The target is a rhodanese domain-containing protein from an unclassified Pedobacter, possibly a single domain of it.

Target sequence: MGEADITEIGGEELSVLMESSATLVVDVRELSELPKLNPKVIRQVPMSKFNTYLQTDIPQKNIVLLCQHGIRSVTAAEALNDKYGNTKNIYSLKGGIAKWQNYLKEVQR

Starting nanobody, numbered sequentially along the chain: EVQLVESGGGLVQAGESLRLSCAASGSLSAYSLLGWYRQPPGKQREGVAAILLQTVENYAESVKGRFAISKANAKNTVYLQMNSLRPEDTAVYYCKVVRDDDPYWGQGTQVTVSS

Co-folded model of the target and the binder:
Amino acid sequence: MGEADITEIGGEELSVLMESSATLVVDVRELSELPKLNPKVIRQVPMSKFNTYLQTDIPQKNIVLLCQHGIRSVTAAEALNDKYGNTKNIYSLKGGIAKWQNYLKEVQR
Amino acid sequence: EVQLVESGGGLVQAGESLRLSCAASGSLSAYSLLGWYRQPPGKQREGVAAILLQTVENYAESVKGRFAISKANAKNTVYLQMNSLRPEDTAVYYCKVVRDDDPYWGQGTQVTVSS
């Protein structure tokens, strides 16, 4: 059924969301992948460890998942949406780091 | 191409209200972001208020409780209601929309708040 459709956003929406302390940005790439992002701003939770992460409570209202191309992050967002439903706003970065790399360098400073 | 026409700016006294309008070409449902930004004299442009994905409102801390963003889909128009205006709200106000990951800006409307 279509309930698993995940809202995808671009860099402009991400920029607005990151201005709020109610937003968590999660990078689901494996630790060996490049480029590295700033861990003070973007939390890294590899897909290989994501099921363990799902067992924790996330206090933020907005969660944005990202990966290299925006495919794995949709899967991660679906898992979070199954857990939280309409109690949180859960997004995936459309096109991932590959599309938004220069923009991500600016917004995570 | 997206066209945005702002209106409603002007000179007002501190404590008064203004309502800005932004008429967009095409349906508002086509835009993933509807927003108001401002550029105070001698400062960089800054975000004021936005509607994300048709539903999620976001406000700068300096305007929370005083400003309200809204939209009228039937009129393809985005509004900014500005209450309890202060001299520091003086700026050129810009409407912005995002379509297909591209931002589009209006030409701006001047708001001047005298003490």

All structures and effects on binding here are computed, judged from a predicted model of the interface, and none is measured.

The first round tries D101T in CDR3, and owing to this mutation the complex is predicted to weaken sharply. The binder's Asp101 forms salt bridges with the target's Lys94 and Lys99 and rests against its Trp100, while lying close to the like charge of its Glu13. Threonine removes both the attraction and the repulsion. The variant has no reliable bound model, so we cannot see why the loss is so large.

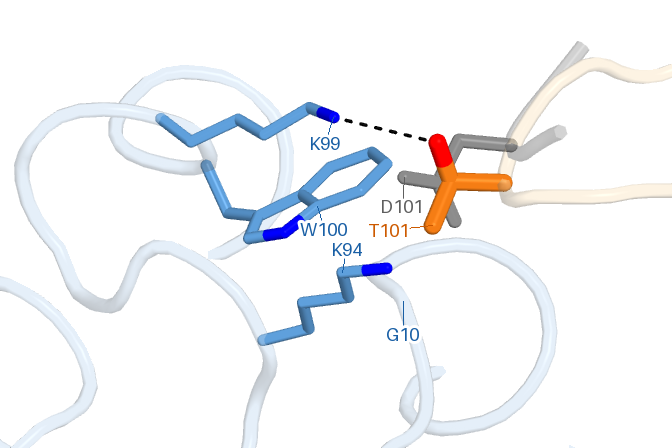
D101T beside the target's Lys94, Lys99 and Trp100, with the old side chain in gray, the new one in orange and target residues in blue. Each close-up shows one of several predicted models, with close polar atoms joined by dashes; the text follows the consensus of the predictions, so the two can differ.

Round two brings L53K/T55K in CDR2, and this variant is predicted to engage the target more strongly than the starting design. The binder's Leu53 lies against the target's Thr7, Ile9 and Tyr91. Lysine keeps Thr7 and Ile9, presumably through its aliphatic stem, and trades Tyr91 for a hydrogen bond to the backbone of the target's Glu8. Binder position 55 makes no lasting contact as either threonine or lysine. The credit belongs to the pair, and both mutations enter the incumbent, the best design so far.

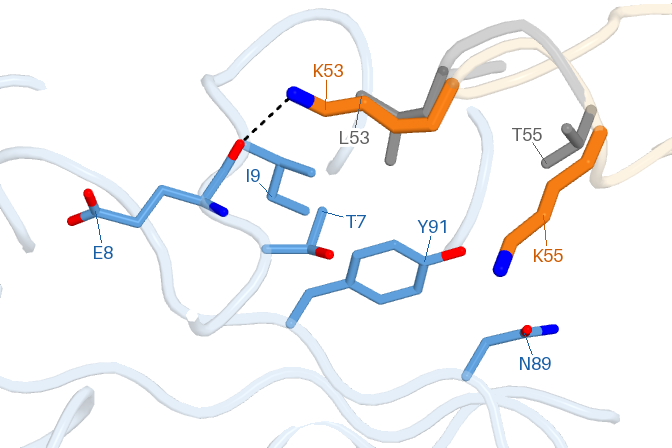
L53K/T55K with the target's Thr7, Glu8, Ile9, Asn89 and Tyr91.

For L33S in CDR1, the computed effect on binding is strongly unfavorable. The binder's Leu33 sits against Glu13 and Val16 on a target helix, and with serine the model finds no convincing way to dock. A small polar side chain probably cannot cover that surface as leucine does.

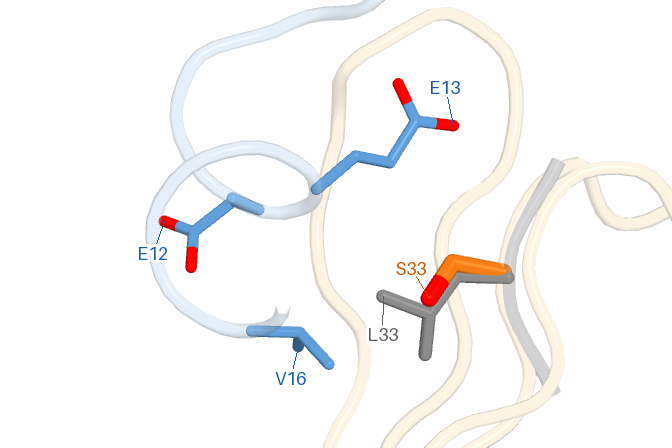
L33S with the target's Glu12, Glu13 and Val16.

D101N leaves the binder's predicted hold on the target looser than the incumbent's. Asparagine has nearly the shape of aspartate and still touches the target's Trp100. It escapes the like charge of the target's Glu13, but gives up the salt bridge to Lys99 without gaining a new contact, which may account for the loss.

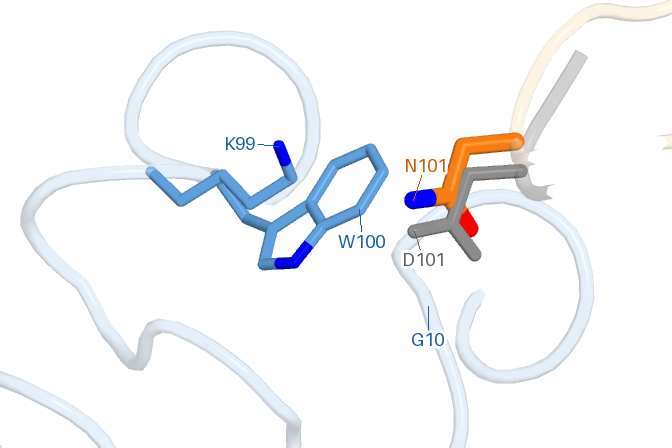
D101N with the target's Lys99 and Trp100.

With N58K/P103V in place, predicted binding falls. In CDR2, the binder's Asn58 both touches the target's Val16 and hydrogen bonds to its backbone, whereas lysine keeps only the packing. In CDR3, valine meets the target's Glu12 just as Pro103 does, though without proline's restraint on the loop. Either mutation could be responsible.

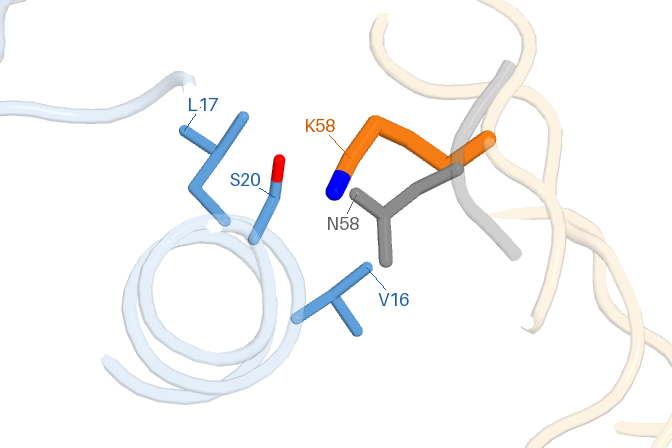
N58K with the target's Val16, Leu17 and Ser20.

Next is P103H, and the modelled complex weakens severely. The binder's Pro103 sets a compact, rigid ring against the target's Glu12, and the histidine variant yields no dependable complex. The larger side chain may not fit, or CDR3 may need the proline to hold its shape.

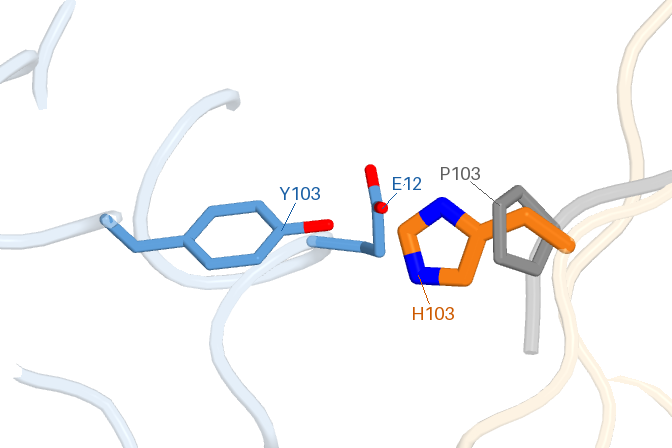
P103H, overlaid on the earlier design's pose, with the target's Glu12 and Tyr103.

The L33R variant is expected to engage the target far less strongly than the incumbent. Arginine might seem a natural partner for the target's Glu13, but the binder's Leu33 also covers the nonpolar Val16 beside it, and the variant cannot be placed with confidence. Taken with the serine result, this suggests the site needs a hydrophobic side chain more than a complementary charge.

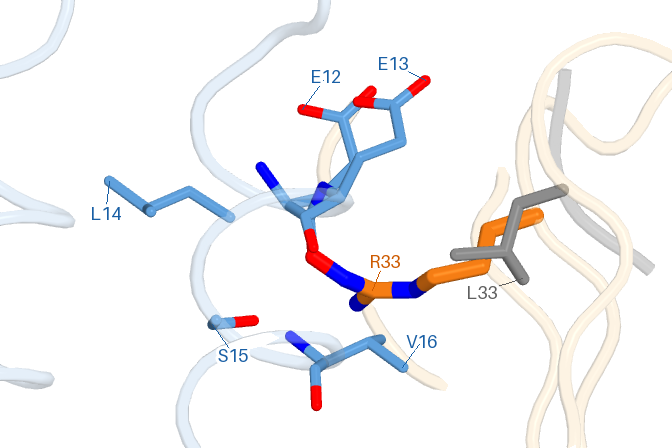
L33R with the target's Glu12, Glu13 and Val16.

Round eight tries K53L/D102T, and the predicted effect on binding is about neutral. Restoring leucine at binder position 53 gives up the hydrogen bond to the backbone of the target's Glu8, recovers Tyr91 and keeps Thr7 and Ile9. Binder position 102 in CDR3 has no persistent contact before or after. Unless the mutations offset each other, either leucine or a lysine stem seems to serve on this patch. The incumbent keeps Lys53 and Asp102.

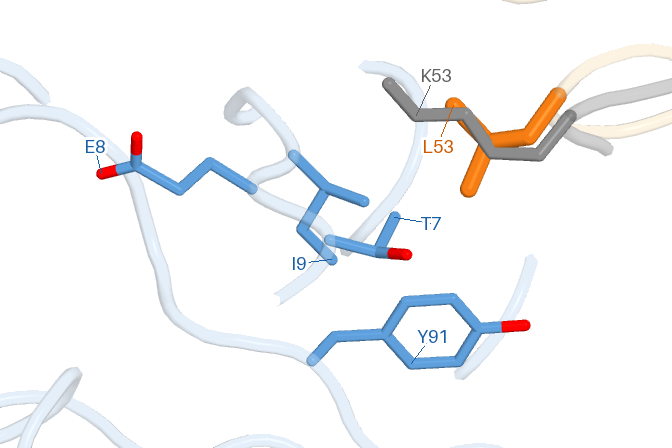
K53L with the target's Thr7, Glu8, Ile9 and Tyr91.

V98Y in CDR3 leaves the predicted grip on the target much looser. The binder's Val98 nestles against the target's Glu12, and with tyrosine no trustworthy binding mode emerges. A likely reading is that the aromatic ring is too large for a space that valine fills.

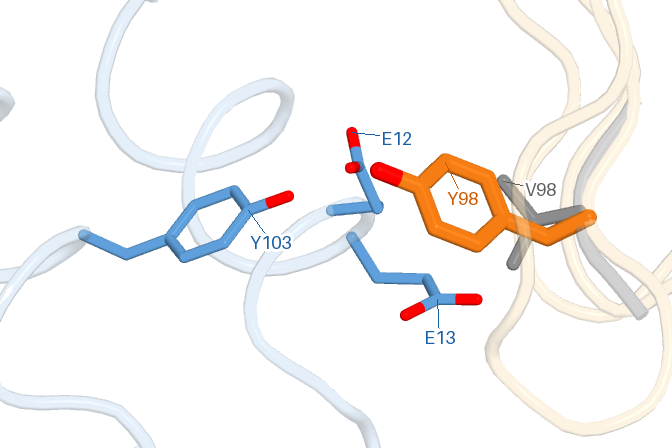
V98Y, overlaid on the earlier design's pose, with the target's Glu12, Glu13 and Tyr103.

With L52V in CDR2, computed binding rises. Valine touches the same target residues as leucine, namely Glu13, Val16 and Leu17, and the gains appear around it. The binder's Ser32 now packs against the target's Glu13, while the binder's Lys55 hydrogen bonds to Asn89 on a target strand and the binder's Val56 leans on that same asparagine. The shorter side chain may let CDR2 settle closer, bringing its neighbors within reach. Val52 joins the incumbent.

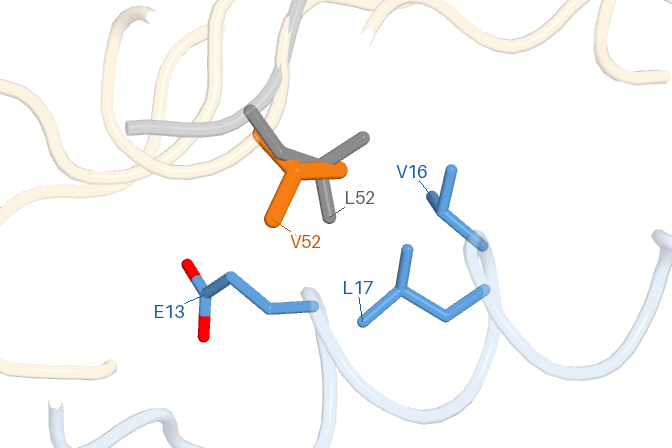
L52V with the target's Glu13, Val16 and Leu17.

Round eleven returns to L33R, now alongside Val52, and the complex is again predicted to weaken drastically. In this incumbent the binder's Leu33 spans the target's Glu12, Glu13 and Val16. Arginine once more leaves no credible docked structure, so the preference for leucine appears to hold in both backgrounds.

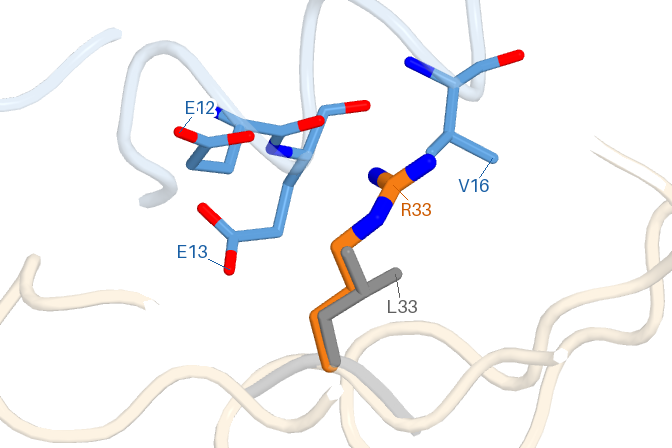
L33R, overlaid on the earlier design's pose, with the target's Glu12, Glu13 and Val16.

The V52F/K96N variant is predicted to engage the target far more weakly than the incumbent. Phenylalanine adds bulk where the binder's Val52 meets the target's Glu13, Val16 and Leu17, and asparagine removes the charge with which Lys96, in the binder's CDR3, pairs with the target's Glu12. Crowding and a lost salt bridge are both plausible causes, but no reliable complex is obtained and this round cannot separate them.

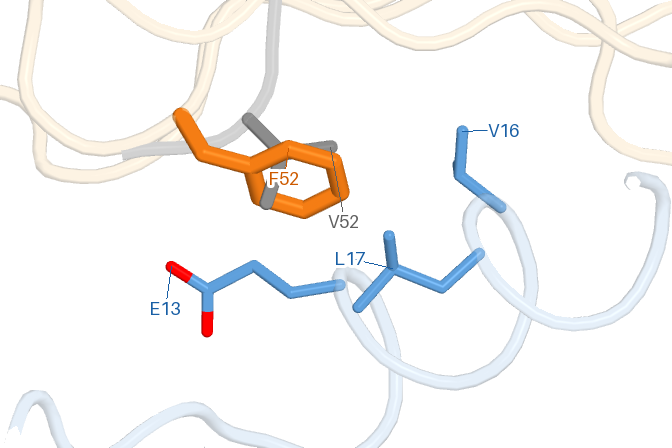
V52F with the target's Glu13, Val16 and Leu17.

D101T is then tried on the current incumbent, and its computed effect is unfavorable, though less so than in the first round. This time the bound state can be read. The binder's Thr101 stays against the target's Trp100 and offers Lys99 a hydrogen bond in place of the salt bridge, while the binder's Leu33 slips off the target's Glu13. A small neutral polar group seems an incomplete replacement for the carboxylate.

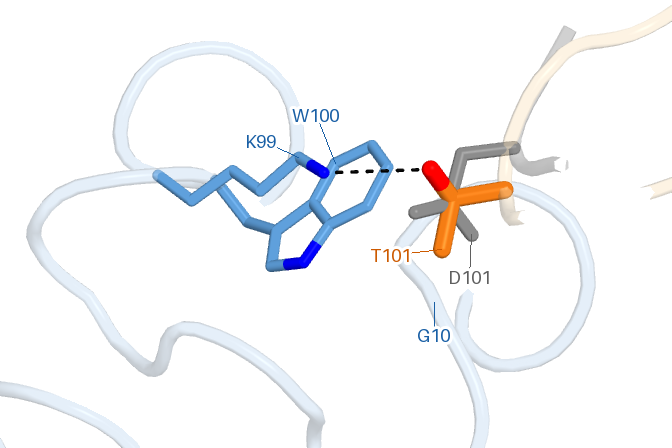
D101T with the target's Lys99 and Trp100.

A50W in CDR2 loosens the binder's modelled hold on the target. Both Ala50 and the tryptophan replacing it touch the target's Val16, so the much larger ring finds no additional partner. The contacts do not explain the loss, although the extra bulk may be awkward to accommodate.

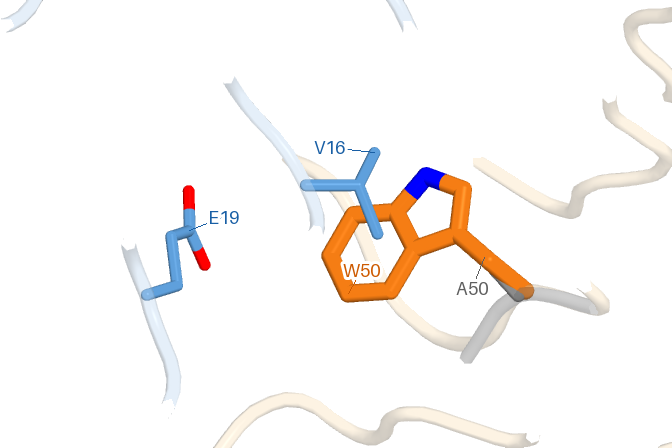
A50W with the target's Val16 and Glu19.

With A50W/K55Y in place, predicted binding falls steeply. The binder's Trp50 again touches only the target's Val16. Its Tyr55 makes no lasting contact, so the hydrogen bond from Lys55 to the target's Asn89 is gone. The binder's Val56 also leaves Asn89, and its Leu33 leaves the target's Glu13. Since the drop exceeds that for A50W alone, tyrosine probably adds its own penalty by detaching this part of CDR2 from the target strand.

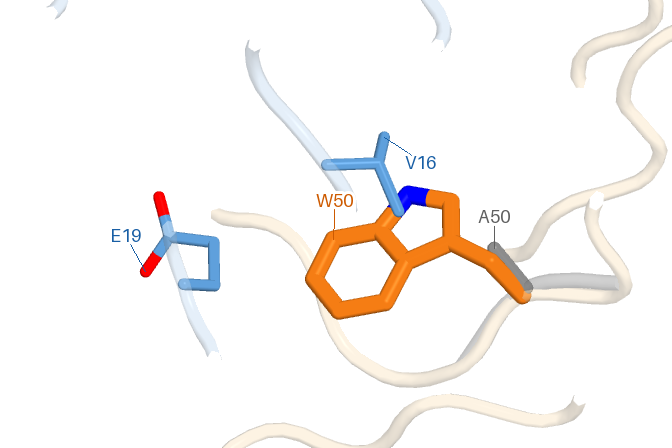
A50W with the target's Val16 and Glu19.

Round sixteen tries V98T, and the complex is expected to weaken. Threonine is almost the same shape as valine and still contacts the target's Glu12, so the difference is essentially a hydroxyl in place of a methyl. With the tyrosine result, this suggests that binder position 98 needs to be nonpolar as well as small, even beside an acidic target residue.

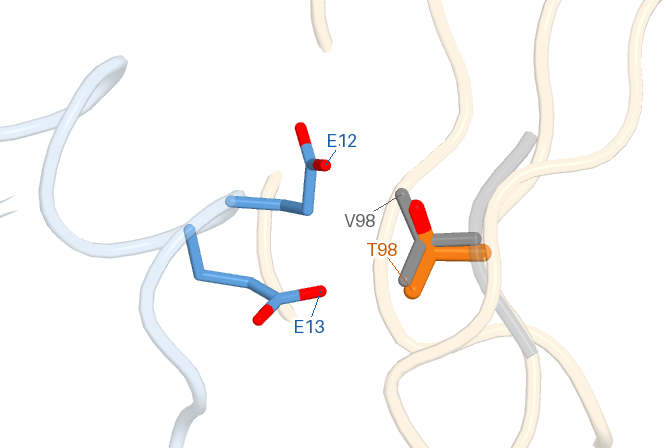
V98T with the target's Glu12 and Glu13.

The S32K variant, in CDR1, is computed to engage the target less strongly than the incumbent. The binder's Ser32 touches the target's Glu13 and hydrogen bonds to it. Lysine keeps the packing and makes a salt bridge instead, but the neighboring binder residue, Leu33, loses its contact with Glu13. The new ion pair does not pay off, perhaps because a long, flexible side chain fits this close approach less well than serine.

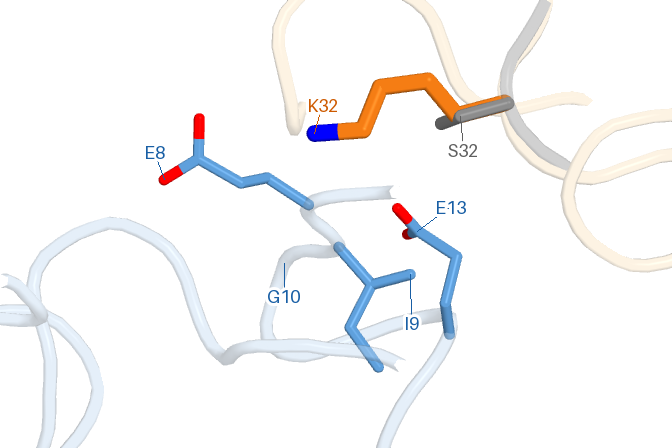
S32K with the target's Glu8, Ile9, Gly10 and Glu13.

For D101L, the predicted effect on binding is roughly neutral. Leucine loses the salt bridge to the target's Lys99, but it also removes the like charge near Glu13 and packs against the target's Lys94, Lys99 and Trp100. Nonpolar contact with the lysine stems and the indole appears to make up for the ion pair, as asparagine and threonine do not. The binder's Leu33 parts from the target's Glu13 here too, so that loss need not be costly in itself. The incumbent keeps Asp101.

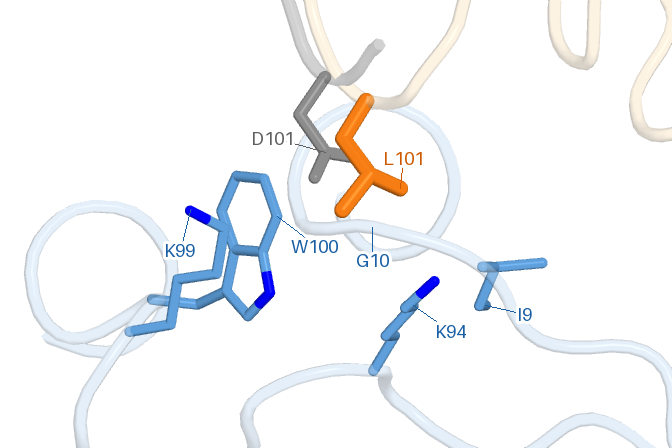
D101L with the target's Lys94, Lys99 and Trp100.

N58V in CDR2 leaves the predicted hold on the target tighter than the incumbent's. Valine gives up the hydrogen bond from the binder's Asn58 to the backbone of the target's Val16, but still packs on Val16 and now reaches the target's Ser20 as well. A compact nonpolar side chain seems to be worth more at this end of the helix than the polar bond it replaces. Val58 is carried forward.

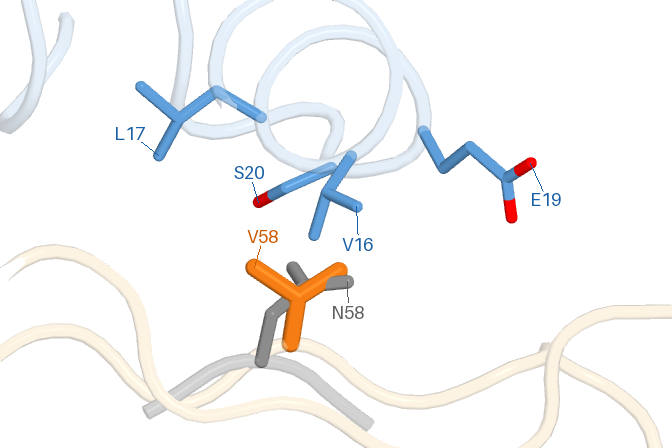
N58V with the target's Val16, Leu17, Glu19 and Ser20.

That variant is the best design of the run. It carries L52V/L53K/T55K/N58V, all in CDR2, has a confidently modelled interface and is predicted to bind far better than the starting nanobody.

Final sequence: EVQLVESGGGLVQAGESLRLSCAASGSLSAYSLLGWYRQPPGKQREGVAAIVKQKVEVYAESVKGRFAISKANAKNTVYLQMNSLRPEDTAVYYCKVVRDDDPYWGQGTQVTVSS

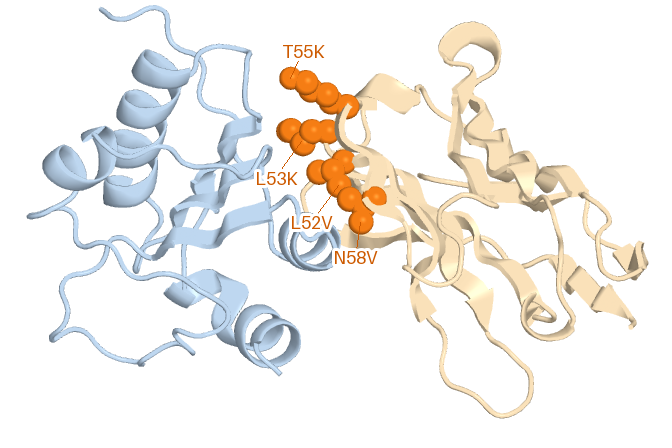
The final complex, with the target in pale blue, the binder in pale orange and the side chains that differ from the start as orange spheres.

The predictions favor a binder that covers the target helix bearing Glu12, Glu13, Val16 and Leu17 with nonpolar side chains of modest size. On the binder that means leucine at 33, valine at 52, 58 and 98, proline at 103 and a small residue at 50. The helix's glutamates are met by a short hydrogen bonder, the binder's Ser32 at Glu13, and by a salt bridge from the binder's Lys96 to Glu12, although Lys96 is never tested alone.

Around that core, the models favor a side chain with an aliphatic stretch at binder position 53, lysine or apparently leucine, lying on the target's Thr7, Ile9 and Tyr91. They also favor the binder's Lys55 and Val56 reaching the target's Asn89. Binder position 101, facing the target's Lys99 and Trp100, does about equally well with aspartate for charge pairing or leucine for packing, and less well with asparagine or threonine.

What the predictions disfavor is bulky rings at binder positions 50, 98 and 103, and probably at 55, along with polar replacements at 33 and 98. They also caution against adding positive charge simply because the helix is acidic, since lysine at binder position 32 and arginine at 33 both lower predicted binding. Close fit appears to count for more on this surface than extra charge.